An antibody Fv against the sheet of NapD

A tyrosine near the end of a β-strand marked this site on NapD, a chaperone from Gammaproteobacteria. It lay where the antibody's heavy chain (HC) and light chain (LC) met over the sheet, just ahead of an acidic tail. All structures and binding changes described here were computed, and none was measured.

The NapD sequence: MNICGILVHAKPTSFDAVRERLLSVDGIEIHGMSDEGRVVITLEEDDEDAMSDALHKVQTLEGVISASMIYHHNEDEV

The starting Fv: VH: QVQLQESGPGLVKPSQTLSLTCSFSGFSSSIGIGAAGWIRQPSGKGLEWLAHISKRGNTYYNPSLKSRLTISKDTSKNQVSLKITSVTAADTAVYFCARIDVKTGVFASWGQGTLVTVSS VL: DIQMTQSTSSLSASVGDRVTITCRASQSVNALLNWYQQKPGKAVKLLIYWTFALQSGVPSRFSGSGSGTDYTLTISSLQQEDFATYFCQQSYSSPPTFGQGTKLEIK

The predicted pose of the binder on its target:
């Protein structure tokens, strides 16, 4: 099980919609949203290919300006 | 909901081995302990990470103390233990255990700490 | 090792005040910065992780901000129970390291 932390930048005026869109991605948990449009999430996937596909999906969601990995580990290493 | 409680000797003589135990409770039996670590605080000083043990049982140690530390986990007793060999007065501190969130790696829940004094 | 510096060791404030506590890292910690509250004889409490994520059960008057090397914890309206020592901690690089703490005292 691979887990990564992702910092998402979104338009603040789109927060409710972005929240719903993020939650539609399997393996996502939202950890916080800031007033200036930052969102921190975790993404869990079985392998690196599934992780890459899911990160790309997050990066292309309507209202998402950018998304970058800030943390990556296998669950068993923590 | 998870509760952690440290247990230790209170007083230890120099050169002896300090043994600490952290007991976990307040979770369903199917979840288990997960990952856990130890942090200490000398009187009036900052916090120092000592060690942690992963969900699978991999061990990680602070390089400054690495040869003196052993962390272990007993999942049947819901316990995590730390041993520190060859203690000196510099090891006098409050010792905390903490649960590590396996998704984020943060020290999510802490015990209230146990004071250990190293004195002849 | 990444050094974490809290330039203010003690800060006096009154109930109702807005309080800001700062933390600087010796190098970028890429938003992997956490805040903890410590009261004597009690378990240390995680408040905020990854700069601004609020831990479950923590009041919304606590918030975090910052990036790179510079981070802040803000209490929007100080309550009696908030008088405590606050530590920042980076989880970007092993070993995890803590600031020396900022003690928040009654004015």
């Amino acid at each position: 099980m691979n887990i990564c932390g992702i910092l998402v930048h979104a338009k603040p005026t789109s927060f409710d919609a972005v929240r719903e869109r993020l939650l539609s991605v399997d393996g996502i948990e939202i950890h916080g949203m800031s007033d200036e449009g930052r969102v921190v999430i975790t993404l869990e996937e079985d392998d690196e290919d599934a992780m890459s596909d899911a990160l790309h999906k997050v990066q292309t969601l309507e209202g998402v300006i950018s998304a970058s990995m800030i943390y990556h580990h296998n669950e068993d290493e923590v | 909901q998870v509760q952690l409680q440290e247990s230790g000797p209170g007083l230890v003589k120099p050169s002896q081995t300090l043994s600490l135990t952290c007991s976990f409770s307040g979770f369903s039996s199917s979840i288990g302990i997960g990952a856990a670590g130890w942090i200490r605080q000398p009187s009036g000083k900052g916090l120092e990470w000592l060690a942690h043990i992963s969900k699978r049982g991999n061990t990680y140690y602070n390089p400054s103390l690495k040869s003196r530390l052993t962390i272990s986990k007993d999942t049947s007793k819901n316990q995590v233990s730390l041993k520190i060999t060859s203690v000196t007065a510099a090891d006098t501190a409050v010792y905390f255990c903490a649960r590590i969130d396996v998704k984020t790696g943060v020290f999510a829940s802490w015990g209230q700490g146990t004071l250990v004094t190293v004195s002849s | 090792d990444i050094q974490m510096t809290q330039s203010t060791s003690s800060l006096s404030a009154s109930v109702g005040d807005r309080v800001t506590i700062t933390c600087r890292a010796s190098q970028s910690v890429n938003a992997l910065l956490n805040w903890y509250q410590q009261k004597p004889g009690k378990a240390v409490k995680l408040l905020i992780y990854w700069t601004f994520a609020l831990q479950s059960g923590v009041p919304s008057r606590f918030s975090g901000s910052g990036s790179g090397t510079d981070y802040t914890l803000t209490i929007s309206s100080l309550q009696q129970e908030d008088f405590a020592t606050y530590f920042c901690q980076q989880s970007y690089s092993s070993p995890p390291t803590f600031g020396q703490g900022t003690k928040l005292e009654i004015k």

Numbering is sequential along each chain, and antibody residues carry an HC or LC label. Each variant was built on, and compared with, the best design so far, called the reference.

The first variant was LC Leu54Ile, in CDR-L2, where the leucine only grazed NapD His31. The predicted effect on binding was essentially nil, and the reference stood. Isoleucine grazed the same histidine, as one might expect of a conservative exchange at the rim, although a backbone hydrogen bond between HC Lys55 and NapD Val78 disappeared.

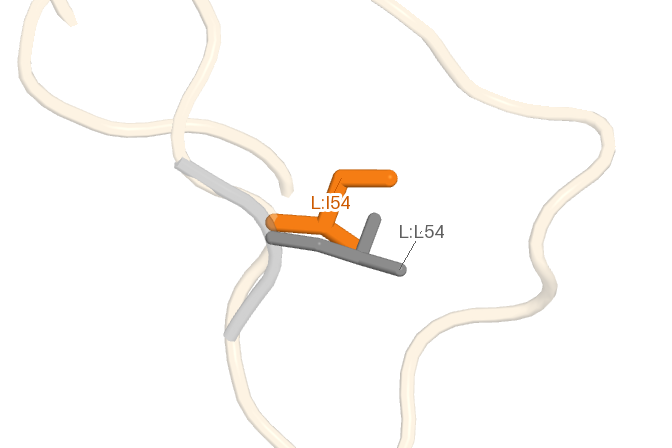
LC Leu54Ile, with the old side chain gray and the new one orange; NapD residues, blue in other close-ups, are too distant to appear. Throughout, dashed lines are the polar contacts of just the one model drawn; the discussion ignores those that don't recur across predictions.

Next came HC Val102Tyr/Thr104Trp with LC Ala53Ser. In CDR-H3, the valine's backbone hydrogen-bonded to NapD His73 and the threonine brushed His31, Thr42 and Tyr71; the CDR-L2 alanine rested on His31. The modelled interface was plausibly far less stable, and the variant was dropped. No reliable pose emerged. Two large aromatics may have crowded the loop, but their effect could not be separated from the serine's.

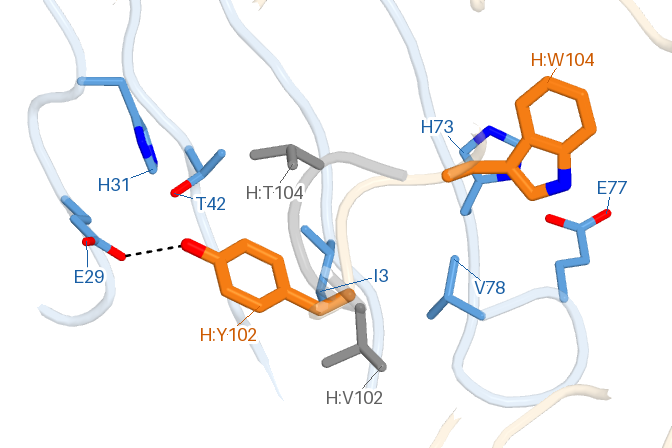
HC Val102Tyr/Thr104Trp, with NapD residues including His31, Thr42 and His73.

HC Arg56Val/Lys103Gln replaced two basic residues. The CDR-H2 arginine formed a salt bridge with NapD Asp76, while the CDR-H3 lysine lay on Ile3 and paired with Glu29 and Glu44. This left the predicted interaction about where it was, and neither substitution was kept. Valine still packed against Asp76, and glutamine hydrogen-bonded to Glu29 and Thr42, so neutral contacts may have compensated for the lost charge pairs.

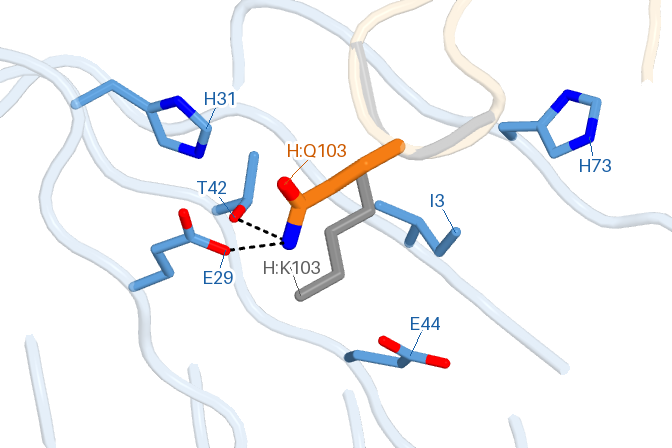
HC Lys103Gln, with NapD residues including Ile3, Glu29, Thr42 and Glu44.

LC Leu32Thr changed a CDR-L1 leucine that lay against NapD Ile70 and Tyr71. The computed effect on binding was favorable, and this became the reference. Threonine kept only the Ile70 contact, while Tyr71 gained a hydrogen bond from the backbone of HC Val102. The smaller residue perhaps let the tyrosine settle against CDR-H3. The gain came even though HC Ser54 and HC Lys55 lost contacts with Asp76 and Val78 in the NapD tail.

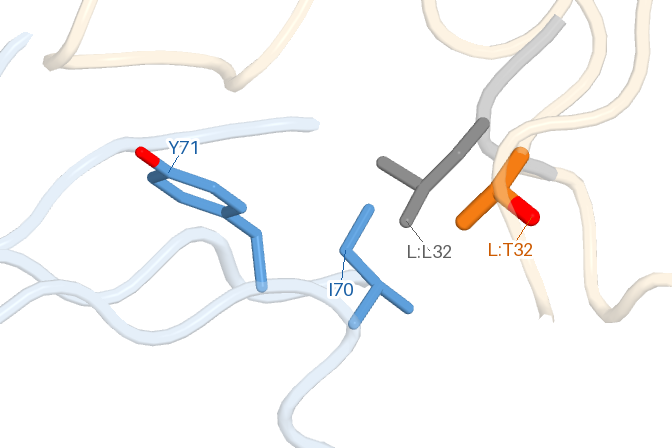
LC Leu32Thr beside NapD Ile70 and Tyr71.

HC Arg56Trp replaced an arginine that now lay along NapD Glu77 and Val78. The modelled interface looked about as stable as before, so arginine stayed. The indole packed against His73, Glu75 and Val78, while LC Phe52 lost touch with NapD Val39. One set of tail contacts had apparently been traded for another of similar worth.

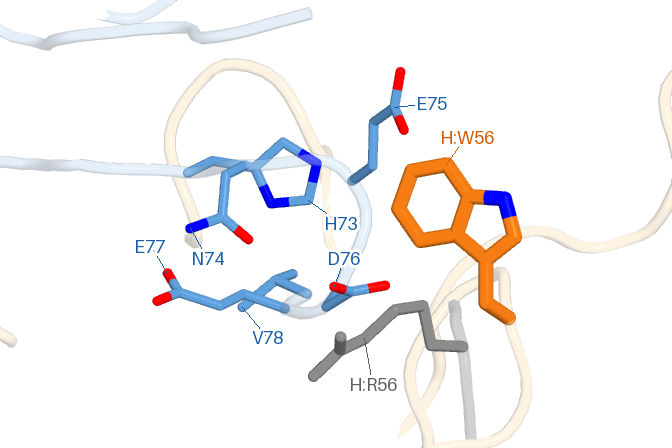
HC Arg56Trp beside NapD His73 through Val78.

HC Val102Asp/Thr104Leu was combined with LC Asn30Leu. The valine held its backbone bond to NapD Tyr71 and leaned on His73, the threonine skimmed His31 and Tyr71, and the CDR-L1 asparagine just reached Leu7, Ser68 and Ile70. The combination greatly weakened the predicted interaction and was discarded. The complex could not be placed with confidence, so no contacts explained the loss. The cost of desolvating a short carboxylate was one possibility.

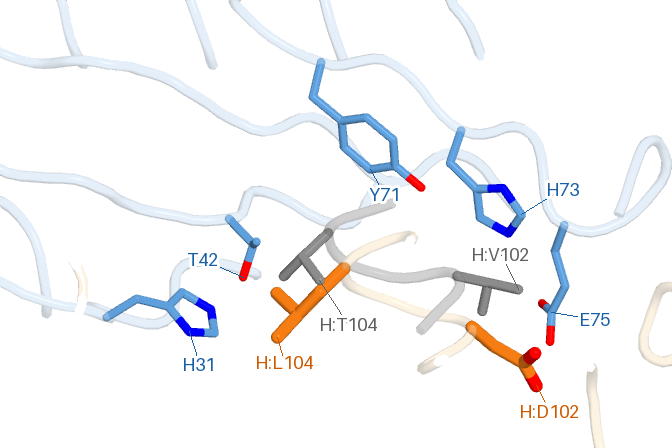
HC Val102Asp/Thr104Leu with NapD His31, Thr42, Tyr71, His73 and Glu75.

HC Val102Glu/Thr104Ile/Phe107Leu changed the same valine and threonine beside NapD Tyr71, plus a CDR-H3 phenylalanine with no persistent target contact. The predicted effect on binding was favorable, and all three entered the reference. Glutamate preserved the backbone bond to Tyr71 and the packing on His73, isoleucine lightly touched His31, Thr42 and Tyr71, and leucine made no lasting contact. HC Lys103 regained its salt bridge with NapD Glu44. The loop may have been better seated, with isoleucine retaining threonine's β-branching, but no single substitution could be credited.

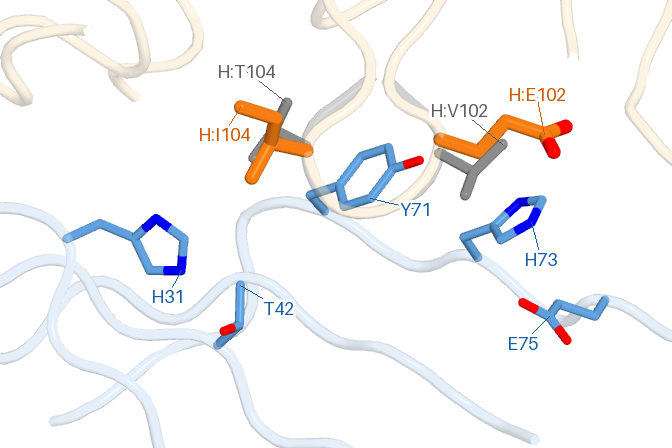
HC Val102Glu/Thr104Ile with NapD His31, Thr42, Tyr71, His73 and Glu75.

HC Lys55Arg altered a CDR-H2 lysine that by now had no consistent contact with NapD. It made little difference to the computed interaction and was not retained. Arginine reached the backbone of NapD Asp76, but a hydrogen bond to a presumably mobile tail, in competition with water, was probably worth little.

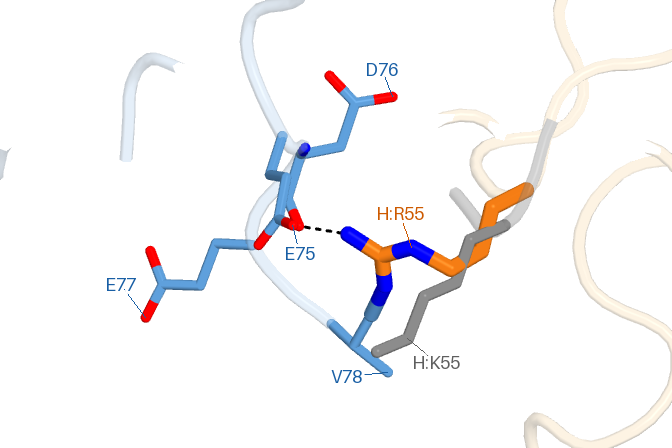
HC Lys55Arg beside NapD Glu75 through Val78.

HC Glu102Asn/Ile104Asn came with LC Phe52Trp. The glutamate engaged NapD Tyr71 and His73, and the isoleucine brushed His31, Thr42 and Tyr71. The CDR-L2 phenylalanine sat in a patch formed by NapD Leu7, Gly32, Met33, Ser34, Arg38, Val39 and Val40. The interface was predicted to be much less stable, and the reference was unchanged. HC Asn102 kept the glutamate's contacts, but HC Asn104 grazed only Tyr71 and the tryptophan missed Val39. HC Lys103 also lost NapD Ile3 and Glu44, and LC Gly66 its backbone bond to Arg38. The larger ring may have displaced the Fv, or the asparagines may have unsettled CDR-H3.

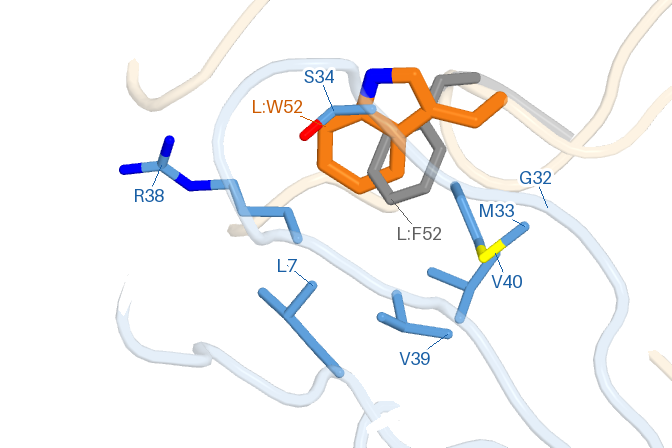
LC Phe52Trp among NapD Leu7, Gly32 through Ser34, and Arg38 through Val40.

HC Tyr60Ser with LC Tyr92Ser replaced tyrosines in CDR-H2 and CDR-L3, neither in regular contact with NapD. The modelled effect on binding was favorable, and both were carried forward. The serines made no regular contact either, so the interface offered no explanation for the gain.

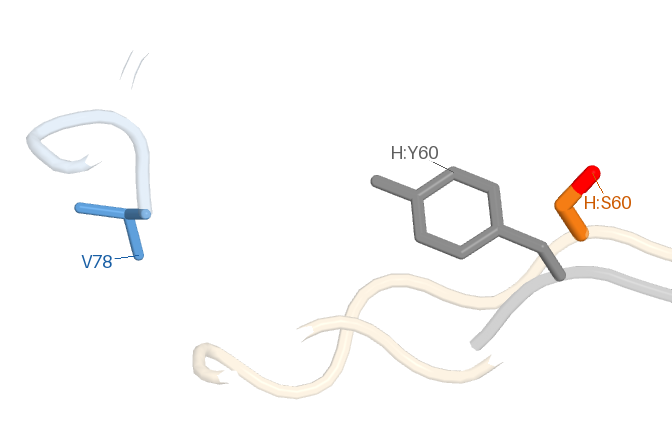
HC Tyr60Ser with NapD Val78.

HC Glu102Val/Leu107Phe restored two starting residues, replacing the glutamate at NapD Tyr71 and His73 and a leucine away from the target. This weakened the predicted interaction and was not adopted. Valine made the same contacts as glutamate, and phenylalanine again had no steady partner. Since HC Ile104 remained, the glutamate, the leucine or both evidently contributed, perhaps through loop shape or electrostatics.

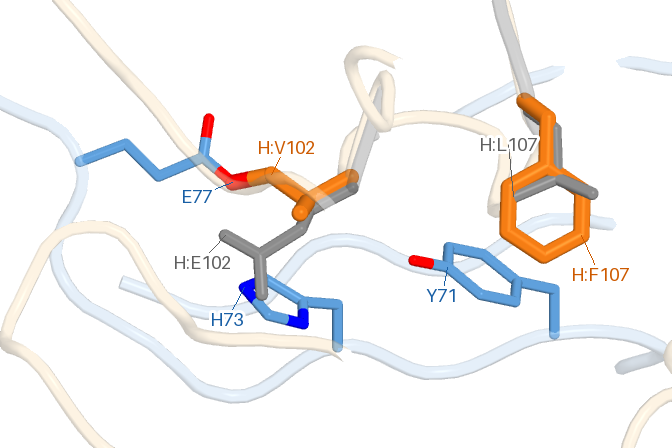
HC Glu102Val/Leu107Phe with NapD Tyr71, His73 and Glu77.

HC Glu102Leu with LC Ala53Leu changed that glutamate again, along with the alanine lying against NapD His31. The computed interface appeared far less stable, and the variant was set aside. There was no trustworthy pose to inspect. Both variants that enlarged LC Ala53 had fared badly, hinting at little room over the histidine, but both also altered CDR-H3.

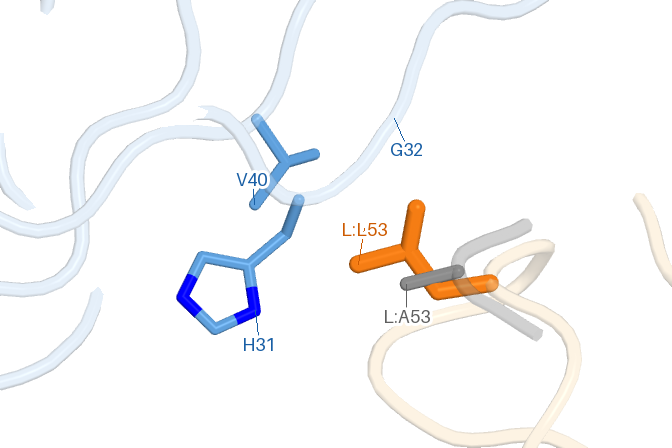
LC Ala53Leu with NapD His31, Gly32 and Val40.

In LC Asn30Leu/Phe52Glu/Leu54Pro, the asparagine had been skimming NapD Met69 and Ile70, the phenylalanine filling the patch around Leu7 and Val40, and the leucine grazing His31. The predicted effect on binding was strongly unfavorable, and the reference held. LC Leu30 and LC Pro54 made only glancing contacts, while LC Glu52 retained just NapD Arg38 and Val40. Putting a carboxylate on a surface suited to a flat, nonpolar ring was the likeliest cause, though proline could also have distorted CDR-L2.

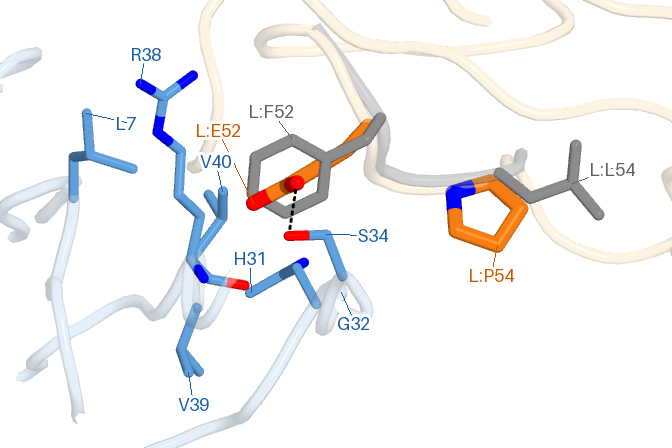
LC Phe52Glu/Leu54Pro, with NapD residues including Leu7, His31, Arg38 and Val40.

HC Glu102Thr/Gly105Tyr replaced the glutamate whose backbone bonded to NapD Tyr71 and a glycine that just reached the same tyrosine. The pair sharply weakened the modelled interaction and was dropped. The threonine's backbone bonded to His73 instead, and both new residues, along with HC Ser54, packed on NapD Val78. HC Lys103 took over the backbone bond to Tyr71 and packed against Glu44. CDR-H3 seemed to have slipped along the strand, possibly to accommodate a ring where glycine had been.

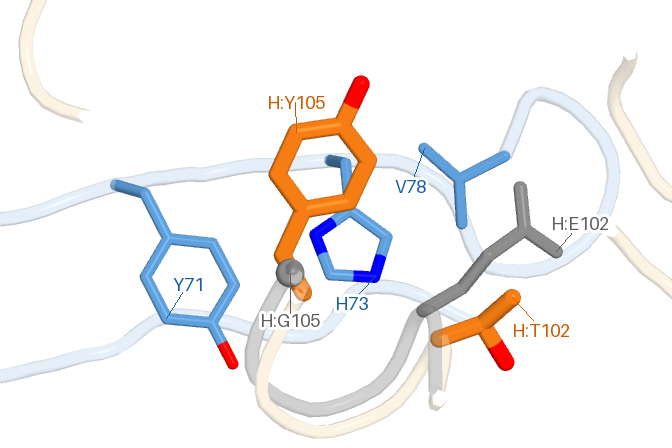
HC Glu102Thr/Gly105Tyr with NapD Tyr71, His73 and Val78.

LC Trp50Ile replaced a CDR-L2 indole that spanned NapD Gly5, Val40, Thr42, Ile70 and Tyr71. The predicted interface was far less stable, so tryptophan stayed. Isoleucine reached only Val40 and Tyr71, and CDR-H3 shifted again, with the backbone of HC Glu102 bonding to His73 and that of HC Lys103 to Tyr71. A glycine in a sheet leaves a hollow, and the broad indole probably covered the one at NapD Gly5 as a short, branched side chain could not.

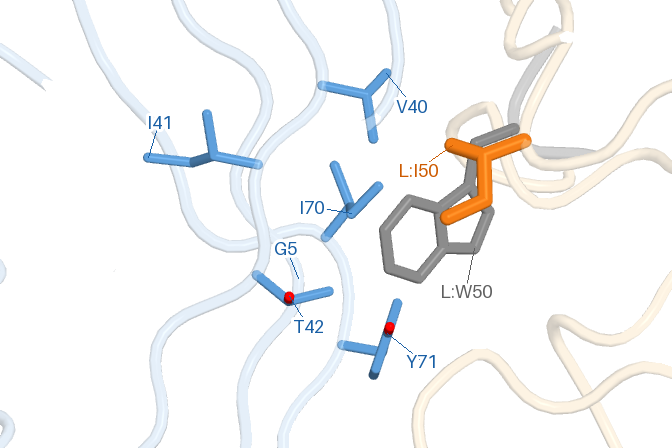
LC Trp50Ile with NapD Gly5, Val40 through Thr42, Ile70 and Tyr71.

The best design therefore carried HC Tyr60Ser/Val102Glu/Thr104Ile/Phe107Leu and LC Leu32Thr/Tyr92Ser. It was predicted to bind far better than the starting Fv, with a confidently modelled interface.

Its sequence: VH: QVQLQESGPGLVKPSQTLSLTCSFSGFSSSIGIGAAGWIRQPSGKGLEWLAHISKRGNTSYNPSLKSRLTISKDTSKNQVSLKITSVTAADTAVYFCARIDEKIGVLASWGQGTLVTVSS VL: DIQMTQSTSSLSASVGDRVTITCRASQSVNATLNWYQQKPGKAVKLLIYWTFALQSGVPSRFSGSGSGTDYTLTISSLQQEDFATYFCQQSSSSPPTFGQGTKLEIK

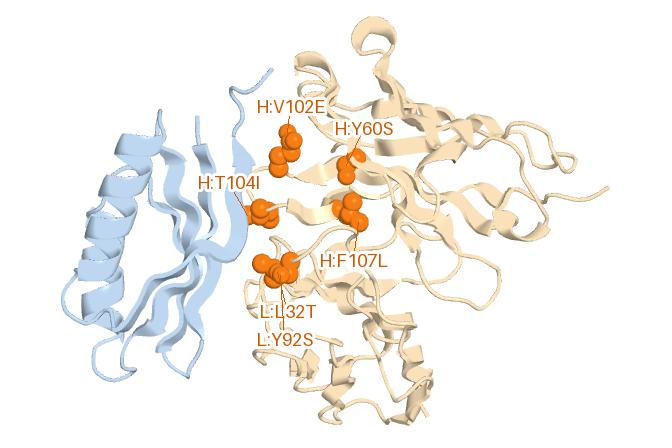
The final complex, with NapD pale blue, the Fv pale orange and side chains that differ from the start as orange spheres.

The predictions favored a binder that laid aromatics on the NapD sheet: LC Trp50 over Gly5, and LC Phe52 in the patch around Leu7 and Val40, though only the tryptophan was tested alone. LC Tyr49 and the small LC Ala53 met His31, the LC Gly66 backbone bonded to Arg38, and LC Thr32 was preferred to leucine beside Ile70. In CDR-H3, they favored HC Glu102 with its backbone bonded to NapD Tyr71, accompanied by HC Ile104 and HC Leu107. HC Lys103 supplied a donor for Glu29 and Glu44, although a variant with glutamine there did about as well.

Extra contacts with the acidic tail brought no predicted gain. The clearest thing to avoid was trading LC Trp50 for a smaller aliphatic residue. Combined substitutions also argued, less directly, against charging or enlarging LC Phe52, adding bulk at LC Ala53 or HC Gly105, and shifting CDR-H3 from its register along NapD Tyr71.